How does a small protein hold on to the edge of a β-sheet? Such a site presents backbone groups that need hydrogen-bond partners once water is displaced, among side chains that range from oily to charged. Here the target is the proteinase inhibitor I42 chagasin domain-containing protein from Methanotrichaceae, and the binder is a 74-residue minibinder.

Target sequence: MEFTLSLESNPTTGYVWEATFDRAFLELKKKEFKESDGESVGSGGIETLTFVPIKAGRTEITMVHKRQWENIPLERRSFPIQITK

Starting binder: SSEREFEAVQIGDDDGNVQGLVLGDPDGEQVTIPGVNLSPEQRERFLRLYEEEKARARSVEELERAVERILREL

The predicted pose of the binder on its target:
């Protein structure tokens, strides 16, 4: 079983989404980027992160939108996750 | 283990409301129910009704239909 989180992104700006989560509950399987509406120069798109639930319980995924070389994020989003088995 | 052991993942938002639900079975079939918006109180009621439907469902598709009925009644 897998689930995804999708967030708007424009990697030409240097900003990427980084995920923080408890590896006892979740595994990050892959991270993909898909451009919006075909091709345009410097276009944004959707970053999709695929997670695998490992353990039943309550946990949280924190997504931070930042440049890898900077410590100040553009934004932070929190996604409470409930896994029921 | 038991056959038809379904799993569920509730995906919340910044306010703690449920914004999405993924249902799956041990065979790897799964469905995503988008546009879910449950308060914490509705989530508790949902979980009680969900357990009853999970015991009856024979497939992910049957479970999805049952879950959609629950969501309309909350």
């Amino acid at each position: 079983m897998e689930f995804t989180l999708s967030l708007e992104s424009n990697p030409t700006t240097g900003y990427v989404w980084e995920a923080t989560f408890d590896r006892a509950f979740l595994e990050l399987k892959k991270k993909e980027f898909k451009e919006s509406d075909g091709e345009s120069v410097g276009s944004g798109g959707i970053e999709t992160l695929t997670f695998v639930p490992i353990k039943a319980g309550r946990t949280e995924i924190t997504m931070v939108h930042k440049r890898q070389w900077e410590n100040i994020p553009l934004e932070r989003r929190s996604f409470p996750i409930q896994i029921t088995k | 283990s038991s056959e038809r052991e379904f799993e569920a993942v509730q995906i919340g938002d910044d306010d703690g409301n449920v914004q999405g639900l993924v249902l799956g079975d041990p065979d790897g079939e799964q469905v995503t129910i988008p546009g879910v918006n449950l308060s914490p109180e509705q989530r508790e009621r949902f979980l009680r009704l969900y357990e009853e439907e999970k015991a009856r469902a024979r497939s992910v598709e049957e479970l999805e239909r049952a879950v959609e009925r629950i969501l309309r009644e909350l």

All structures and binding changes described here come from computation, not measurement. Each mutant is made from, and compared with, the parent sequence, meaning the best binder so far.

Q: The binder's loop residue Asp14 hydrogen-bonds to the backbone of target Ser78, while Glu29, in its third strand, has no steady contact. Does glutamate in place of Asp14, with aspartate in place of Glu29, impair predicted binding?

A: No, predicted binding improves, and both mutations are carried forward. Glu14 keeps the hydrogen bond and now rests against Ser78, and binder Arg43 gains a hydrogen bond to target Gln82. Glutamate's longer reach may help, but neither mutation is tested alone.

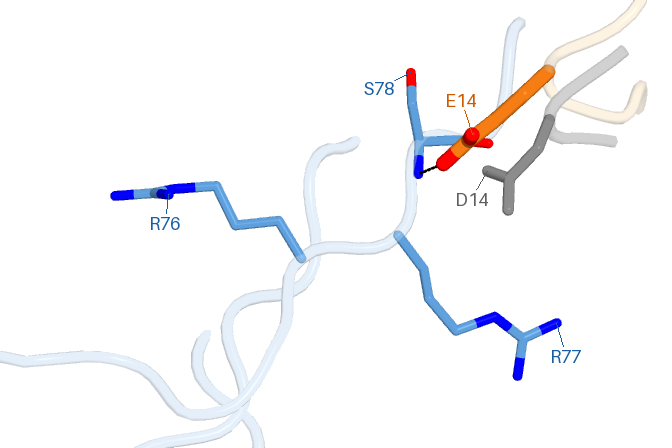
Glutamate (orange) in place of Asp14 (gray), beside target Arg76, Arg77 and Ser78 (blue). The close-ups each come from a single predicted structure, whose polar contacts are dashed; a bond that most other predictions lack is treated as absent in the text.

Q: In the binder's opening loop, Glu5 has no lasting contact and Phe6 grazes target Thr84 and Lys85. Does modelled binding survive lysine in place of Glu5 and valine in place of Phe6 intact?

A: No, it weakens greatly in the model, and no reliable bound arrangement emerges. The sparse original contacts do not explain so large a loss.

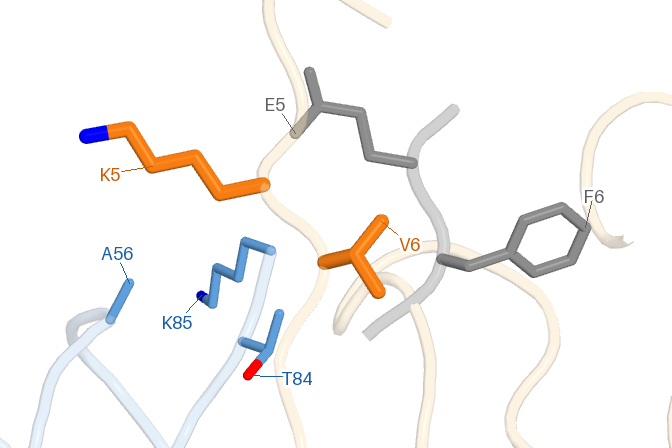
Lysine in place of Glu5 and valine in place of Phe6, overlaid on the parent's pose near target Ala56, Thr84 and Lys85.

Q: Val22, in the binder's second strand, lies against target Met1. Could you tell me whether leucine in place of Val22 loses or gains predicted affinity?

A: It loses a great deal of predicted affinity, and the binder cannot be placed with confidence. Both residues are hydrophobic, so valine's smaller size or its preference for strands probably matters.

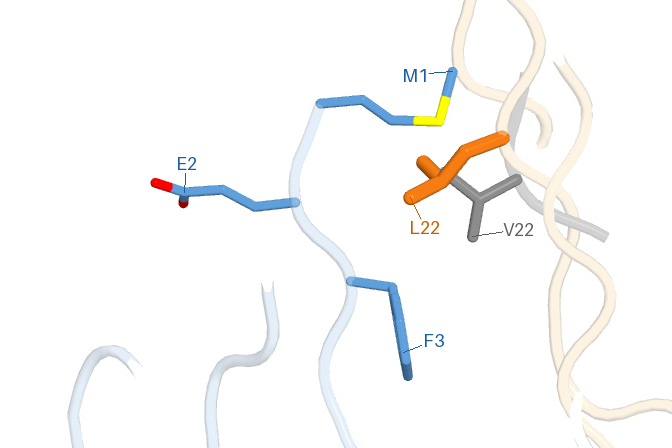
Leucine in place of Val22, near target Met1, Glu2 and Phe3.

Q: Glu7, in the binder's first strand, touches target Met1 and forms a salt bridge with target Lys85. Arg43, in its first helix, hydrogen-bonds to target Gln82 near the like-charged target Arg58. Tell me if lysine in place of Glu7, with glutamine in place of Arg43, compromises predicted binding.

A: Yes, predicted binding is compromised. Lys7 touches Lys85 without a salt bridge, and both new residues hydrogen-bond to target Thr84. Binder Phe6 settles against target Pro53, Ile54 and Lys55, while binder Glu14 loses its bond to target Ser78. Repulsion between the lysines may shift the strand.

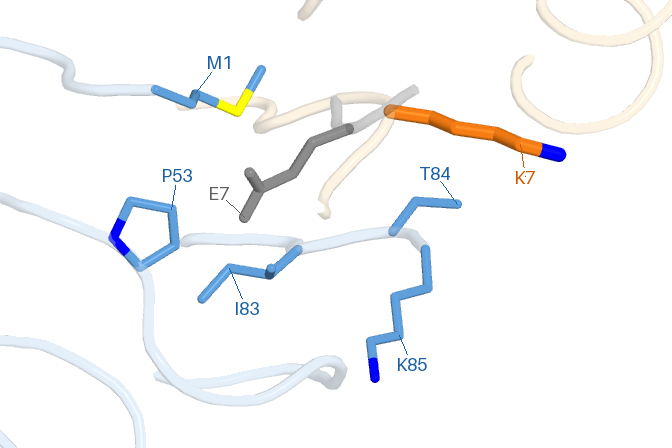
Lysine in place of Glu7, near target Met1, Thr84 and Lys85.

Q: Asp13, in the binder's first strand, only brushes target Ser78 and Pro80. Does glutamate in place of Asp13 impair computed binding?

A: Yes, computed binding is severely impaired, and the pose becomes uncertain. The charge is unchanged, and these light contacts offer no clear explanation.

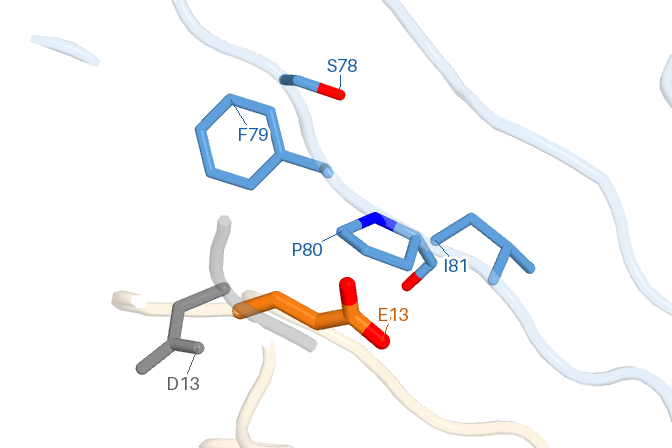
Glutamate in place of Asp13, overlaid on the parent's pose near target Ser78, Phe79 and Pro80.

Q: Ile11, in the same strand, nestles against target Phe3 and Ile81. Is binding expected to survive glutamate in place of Ile11 intact?

A: No, it is expected to weaken sharply, with no convincing complex. A carboxylate would probably have to shed water against these nonpolar side chains without gaining a polar partner.

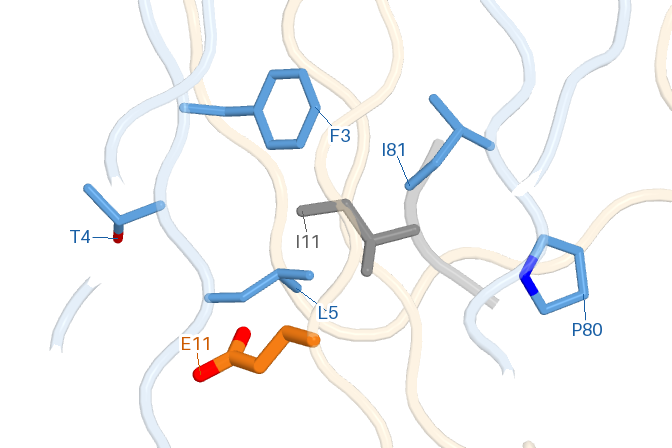
Glutamate in place of Ile11, overlaid on the parent's pose near target Phe3, Leu5 and Ile81.

Q: In the binder's first strand, Val9 contacts target Met1, Phe3 and Pro53, while Gln10 lies against target Gln82 and pairs with its backbone. Does methionine in place of Val9, with alanine in place of Gln10, lose or gain predicted affinity?

A: Predicted affinity falls steeply, and the binder has no dependable placement. Methionine may crowd the hydrophobic patch, and alanine gives up side-chain contact, but their effects cannot be separated.

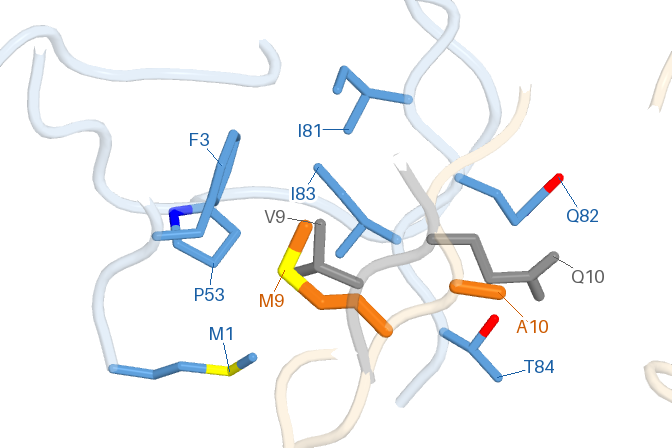
Methionine in place of Val9 and alanine in place of Gln10, overlaid on the parent's pose near target Met1, Phe3, Pro53 and Gln82.

Q: The parent sequence still has Glu7 touching target Met1 and pairing with the charge of target Lys85. Tell me if lysine in place of Glu7, by itself, compromises modelled binding.

A: Yes, modelled binding is badly compromised, leaving no trustworthy pose. A positive charge facing Lys85 is the likely cause. The loss is milder when glutamine also replaces binder Arg43, perhaps because that removes another repulsion.

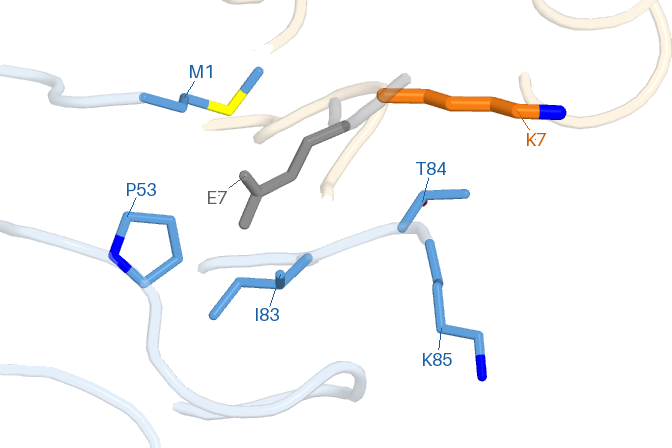
Lysine in place of Glu7, with target Met1, Pro53 and Lys85.

Q: The binder's helical Arg43 hydrogen-bonds to target Gln82 and sits close to target Arg58. Does histidine in place of Arg43 impair predicted binding?

A: No, it improves predicted binding and joins the parent sequence. His43 leans on Gln82 without the hydrogen bond. Because histidine is mostly neutral, it plausibly relieves repulsion from Arg58.

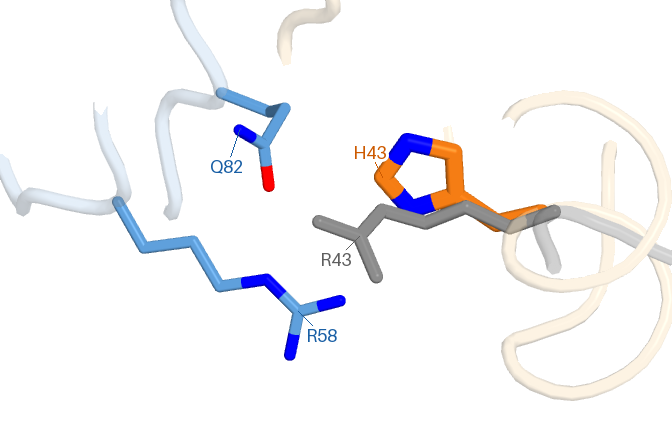
Histidine in place of Arg43, near target Arg58 and Gln82.

Q: In the binder's first strand, Ala8 pairs with the backbone of target Thr84, and Val9 meets target Met1, Phe3 and Pro53. Does computed binding survive histidine in place of Ala8 and methionine in place of Val9 intact?

A: No, computed binding is far weaker, and the complex is poorly defined. Both mutants carrying Met9 fare badly, which casts suspicion on it, although neither isolates it.

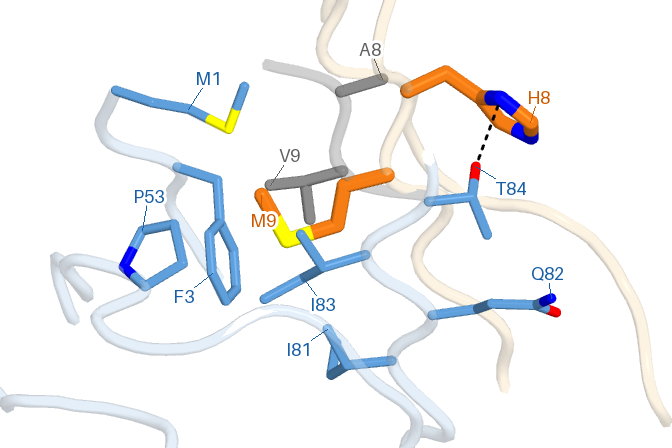
Histidine in place of Ala8 and methionine in place of Val9, near target Met1, Phe3, Pro53 and Thr84.

Q: Glu44, in the binder's first helix, makes no consistent target contact. Could you say whether glutamine in place of Glu44 loses or gains predicted affinity?

A: Neither; predicted affinity is about the same, and the parent sequence keeps Glu44. Gln44 also finds no steady partner, suggesting that this charge matters little to the interface.

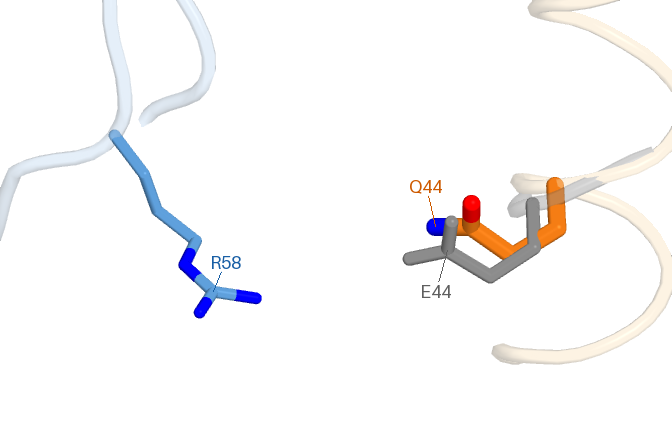
Glutamine in place of Glu44, with target Arg58.

Q: Leu23, in the binder's second strand, skims target Met1, and Tyr50, in its first helix, rests on target Thr84. Tell me if phenylalanine in place of Leu23, with proline in place of Tyr50, compromises predicted binding.

A: Yes, predicted binding suffers heavily, and no credible pose remains. Proline lacks the backbone hydrogen that a helix needs and may disturb the fold, though the bulkier phenylalanine could contribute.

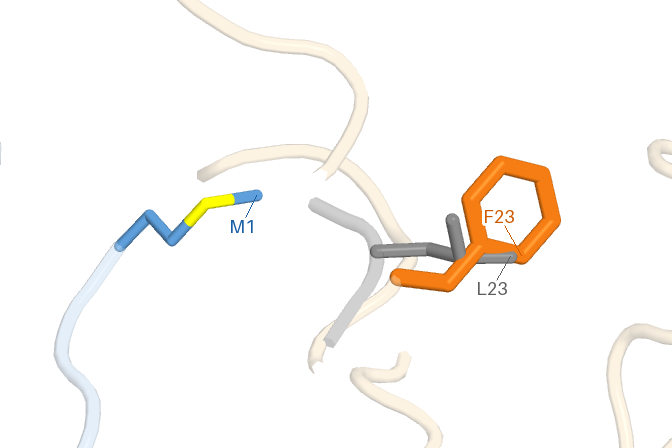
Phenylalanine in place of Leu23, beside target Met1.

Q: Binder Glu7 touches target Met1 and salt-bridges to target Lys85, while binder Ala8 pairs with the backbone of target Thr84. Does leucine in place of both Glu7 and Ala8 impair modelled binding?

A: No, modelled binding improves, and both leucines are kept. Leu7 contacts Met1 and Lys85 without the salt bridge, and Leu8 preserves the backbone pairing. Binder Gln10 gains a hydrogen bond to the backbone of target Gln82, and binder Lys54 now touches Lys85. The salt bridge is dispensable here, perhaps because leucine suits methionine and the hydrocarbon stem of lysine.

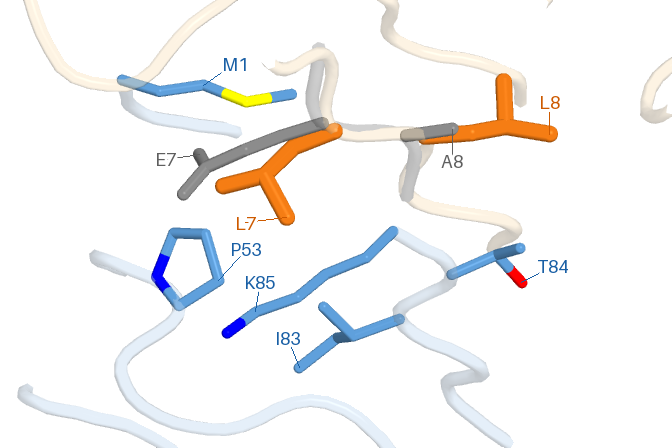
Leucine in place of both Glu7 and Ala8, near target Met1, Thr84 and Lys85.

Q: Binder Leu8 shares a backbone hydrogen bond with target Thr84. Does predicted binding survive serine in place of Leu8 intact?

A: No, it is predicted to weaken. Ser8 keeps that bond and binder Leu7 gains contact with target Pro53 and Ile83, but binder Gln10 loses its extra bond to the backbone of target Gln82. Leucine at position 8 may therefore help indirectly, by positioning the strand.

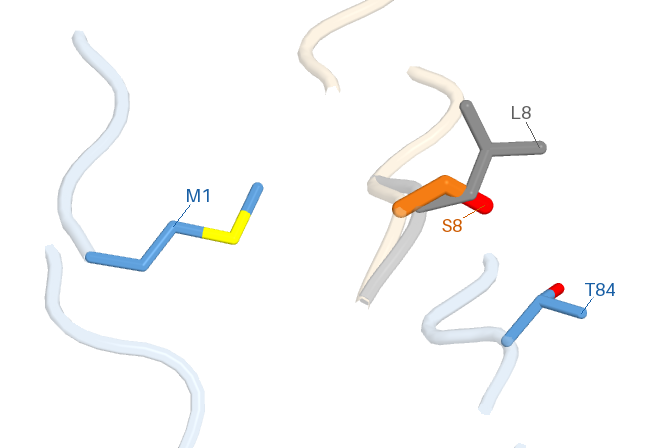
Serine in place of Leu8, near target Met1 and Thr84.

Q: Binder Gln10 lies against target Gln82 and pairs with it backbone to backbone, adding hydrogen bonds to that backbone and to target Thr84. Does tyrosine in place of Gln10 lose or gain computed affinity?

A: It loses computed affinity by a wide margin. Tyr10 retains the pairing and packing but neither additional bond, and binder Gln30 no longer rests on target Met1. A rigid aromatic ring apparently cannot replace glutamine's flexible amide, which both donates and accepts hydrogen bonds.

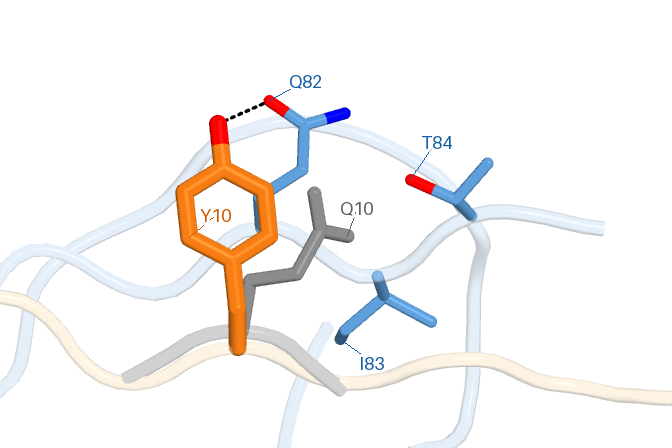
Tyrosine in place of Gln10, beside target Gln82, Ile83 and Thr84.

Q: Gly24, in the binder's second strand, has only glancing contact with target Met1, as binder His43 now does with target Gln82. Tell me if valine in place of Gly24, with glutamine in place of His43, compromises predicted binding.

A: Yes, predicted binding is greatly compromised. Gln43 still only grazes Gln82, while Val24 presses on Met1. Binder Val9 loses contact with target Met1 and Pro53, and binder Gln10 loses its extra bond to Gln82. Bulk at position 24 may push the first strand aside, though that mutation is not tested alone.

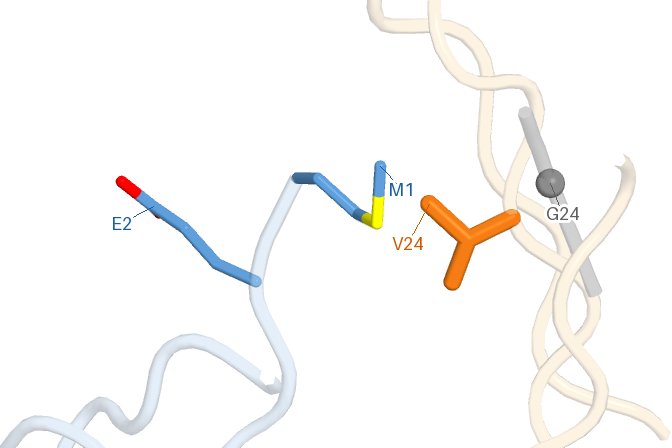
Valine in place of Gly24, near target Met1 and Glu2.

Q: Binder Val9 sits against target Met1, Phe3 and Pro53, while binder Glu14 touches target Arg77 and Ser78 and bonds to the latter's backbone. Does arginine in place of Val9, with threonine in place of Glu14, impair modelled binding?

A: Yes, modelled binding is drastically impaired, and the binder's position is unresolved. Arginine brings charge to a nonpolar patch, and threonine may be too short to reach Ser78. Either could be responsible.

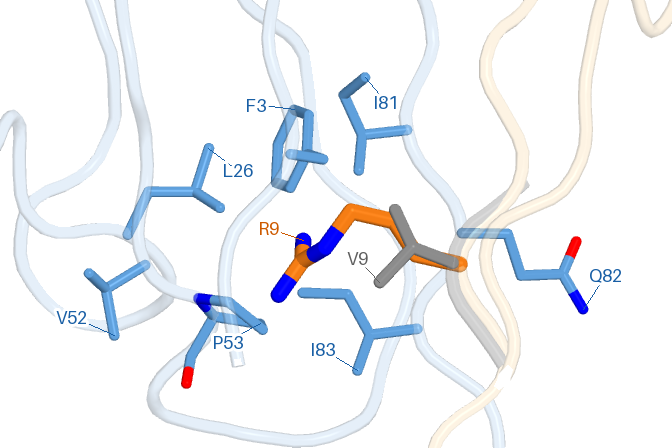
Arginine in place of Val9, overlaid on the parent's pose near target Phe3, Pro53, Ile81 and Ile83.

The best design overall carries Leu7, Leu8, Glu14, Asp29 and His43. It has a confidently modelled interface and is predicted to bind far better than the starting binder.

Final binder: SSEREFLLVQIGDEDGNVQGLVLGDPDGDQVTIPGVNLSPEQHERFLRLYEEEKARARSVEELERAVERILREL

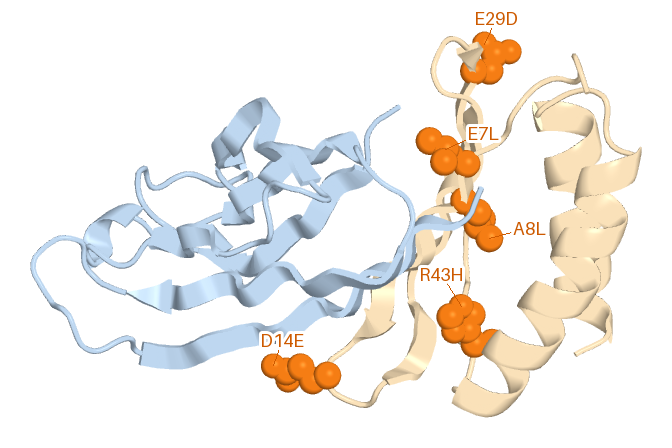
The final complex, with the target pale blue, the binder pale orange and side chains that differ from the start as orange spheres.

The predictions favor a binder strand whose positions 8, 10 and 12 pair with the backbones of target Thr84, Gln82 and Pro80. Between them, the branched hydrophobic Val9 and Ile11 cover target Met1, Phe3, Pro53 and Ile81. Binder position 10 does best with glutamine's hydrogen-bonding amide. Leucines suit positions 7 and 8 as a pair, and leucine outperforms serine at 8.

Around that strand, the favored binder has compact Val22 and Gly24 near target Met1, Glu14 reaching target Ser78, and histidine rather than arginine at position 43. Its Gln30 and Lys54 add hydrogen bonds to the backbones of target Glu2 and Lys85.

The predictions argue against charge on the target's hydrophobic patch, lysine at binder position 7, tyrosine at 10, and even modest lengthening at 13 or 22. Less certainly, because the mutations come in pairs, they also disfavor long side chains at 9, bulk at 24, proline in the first helix and changes to the opening loop.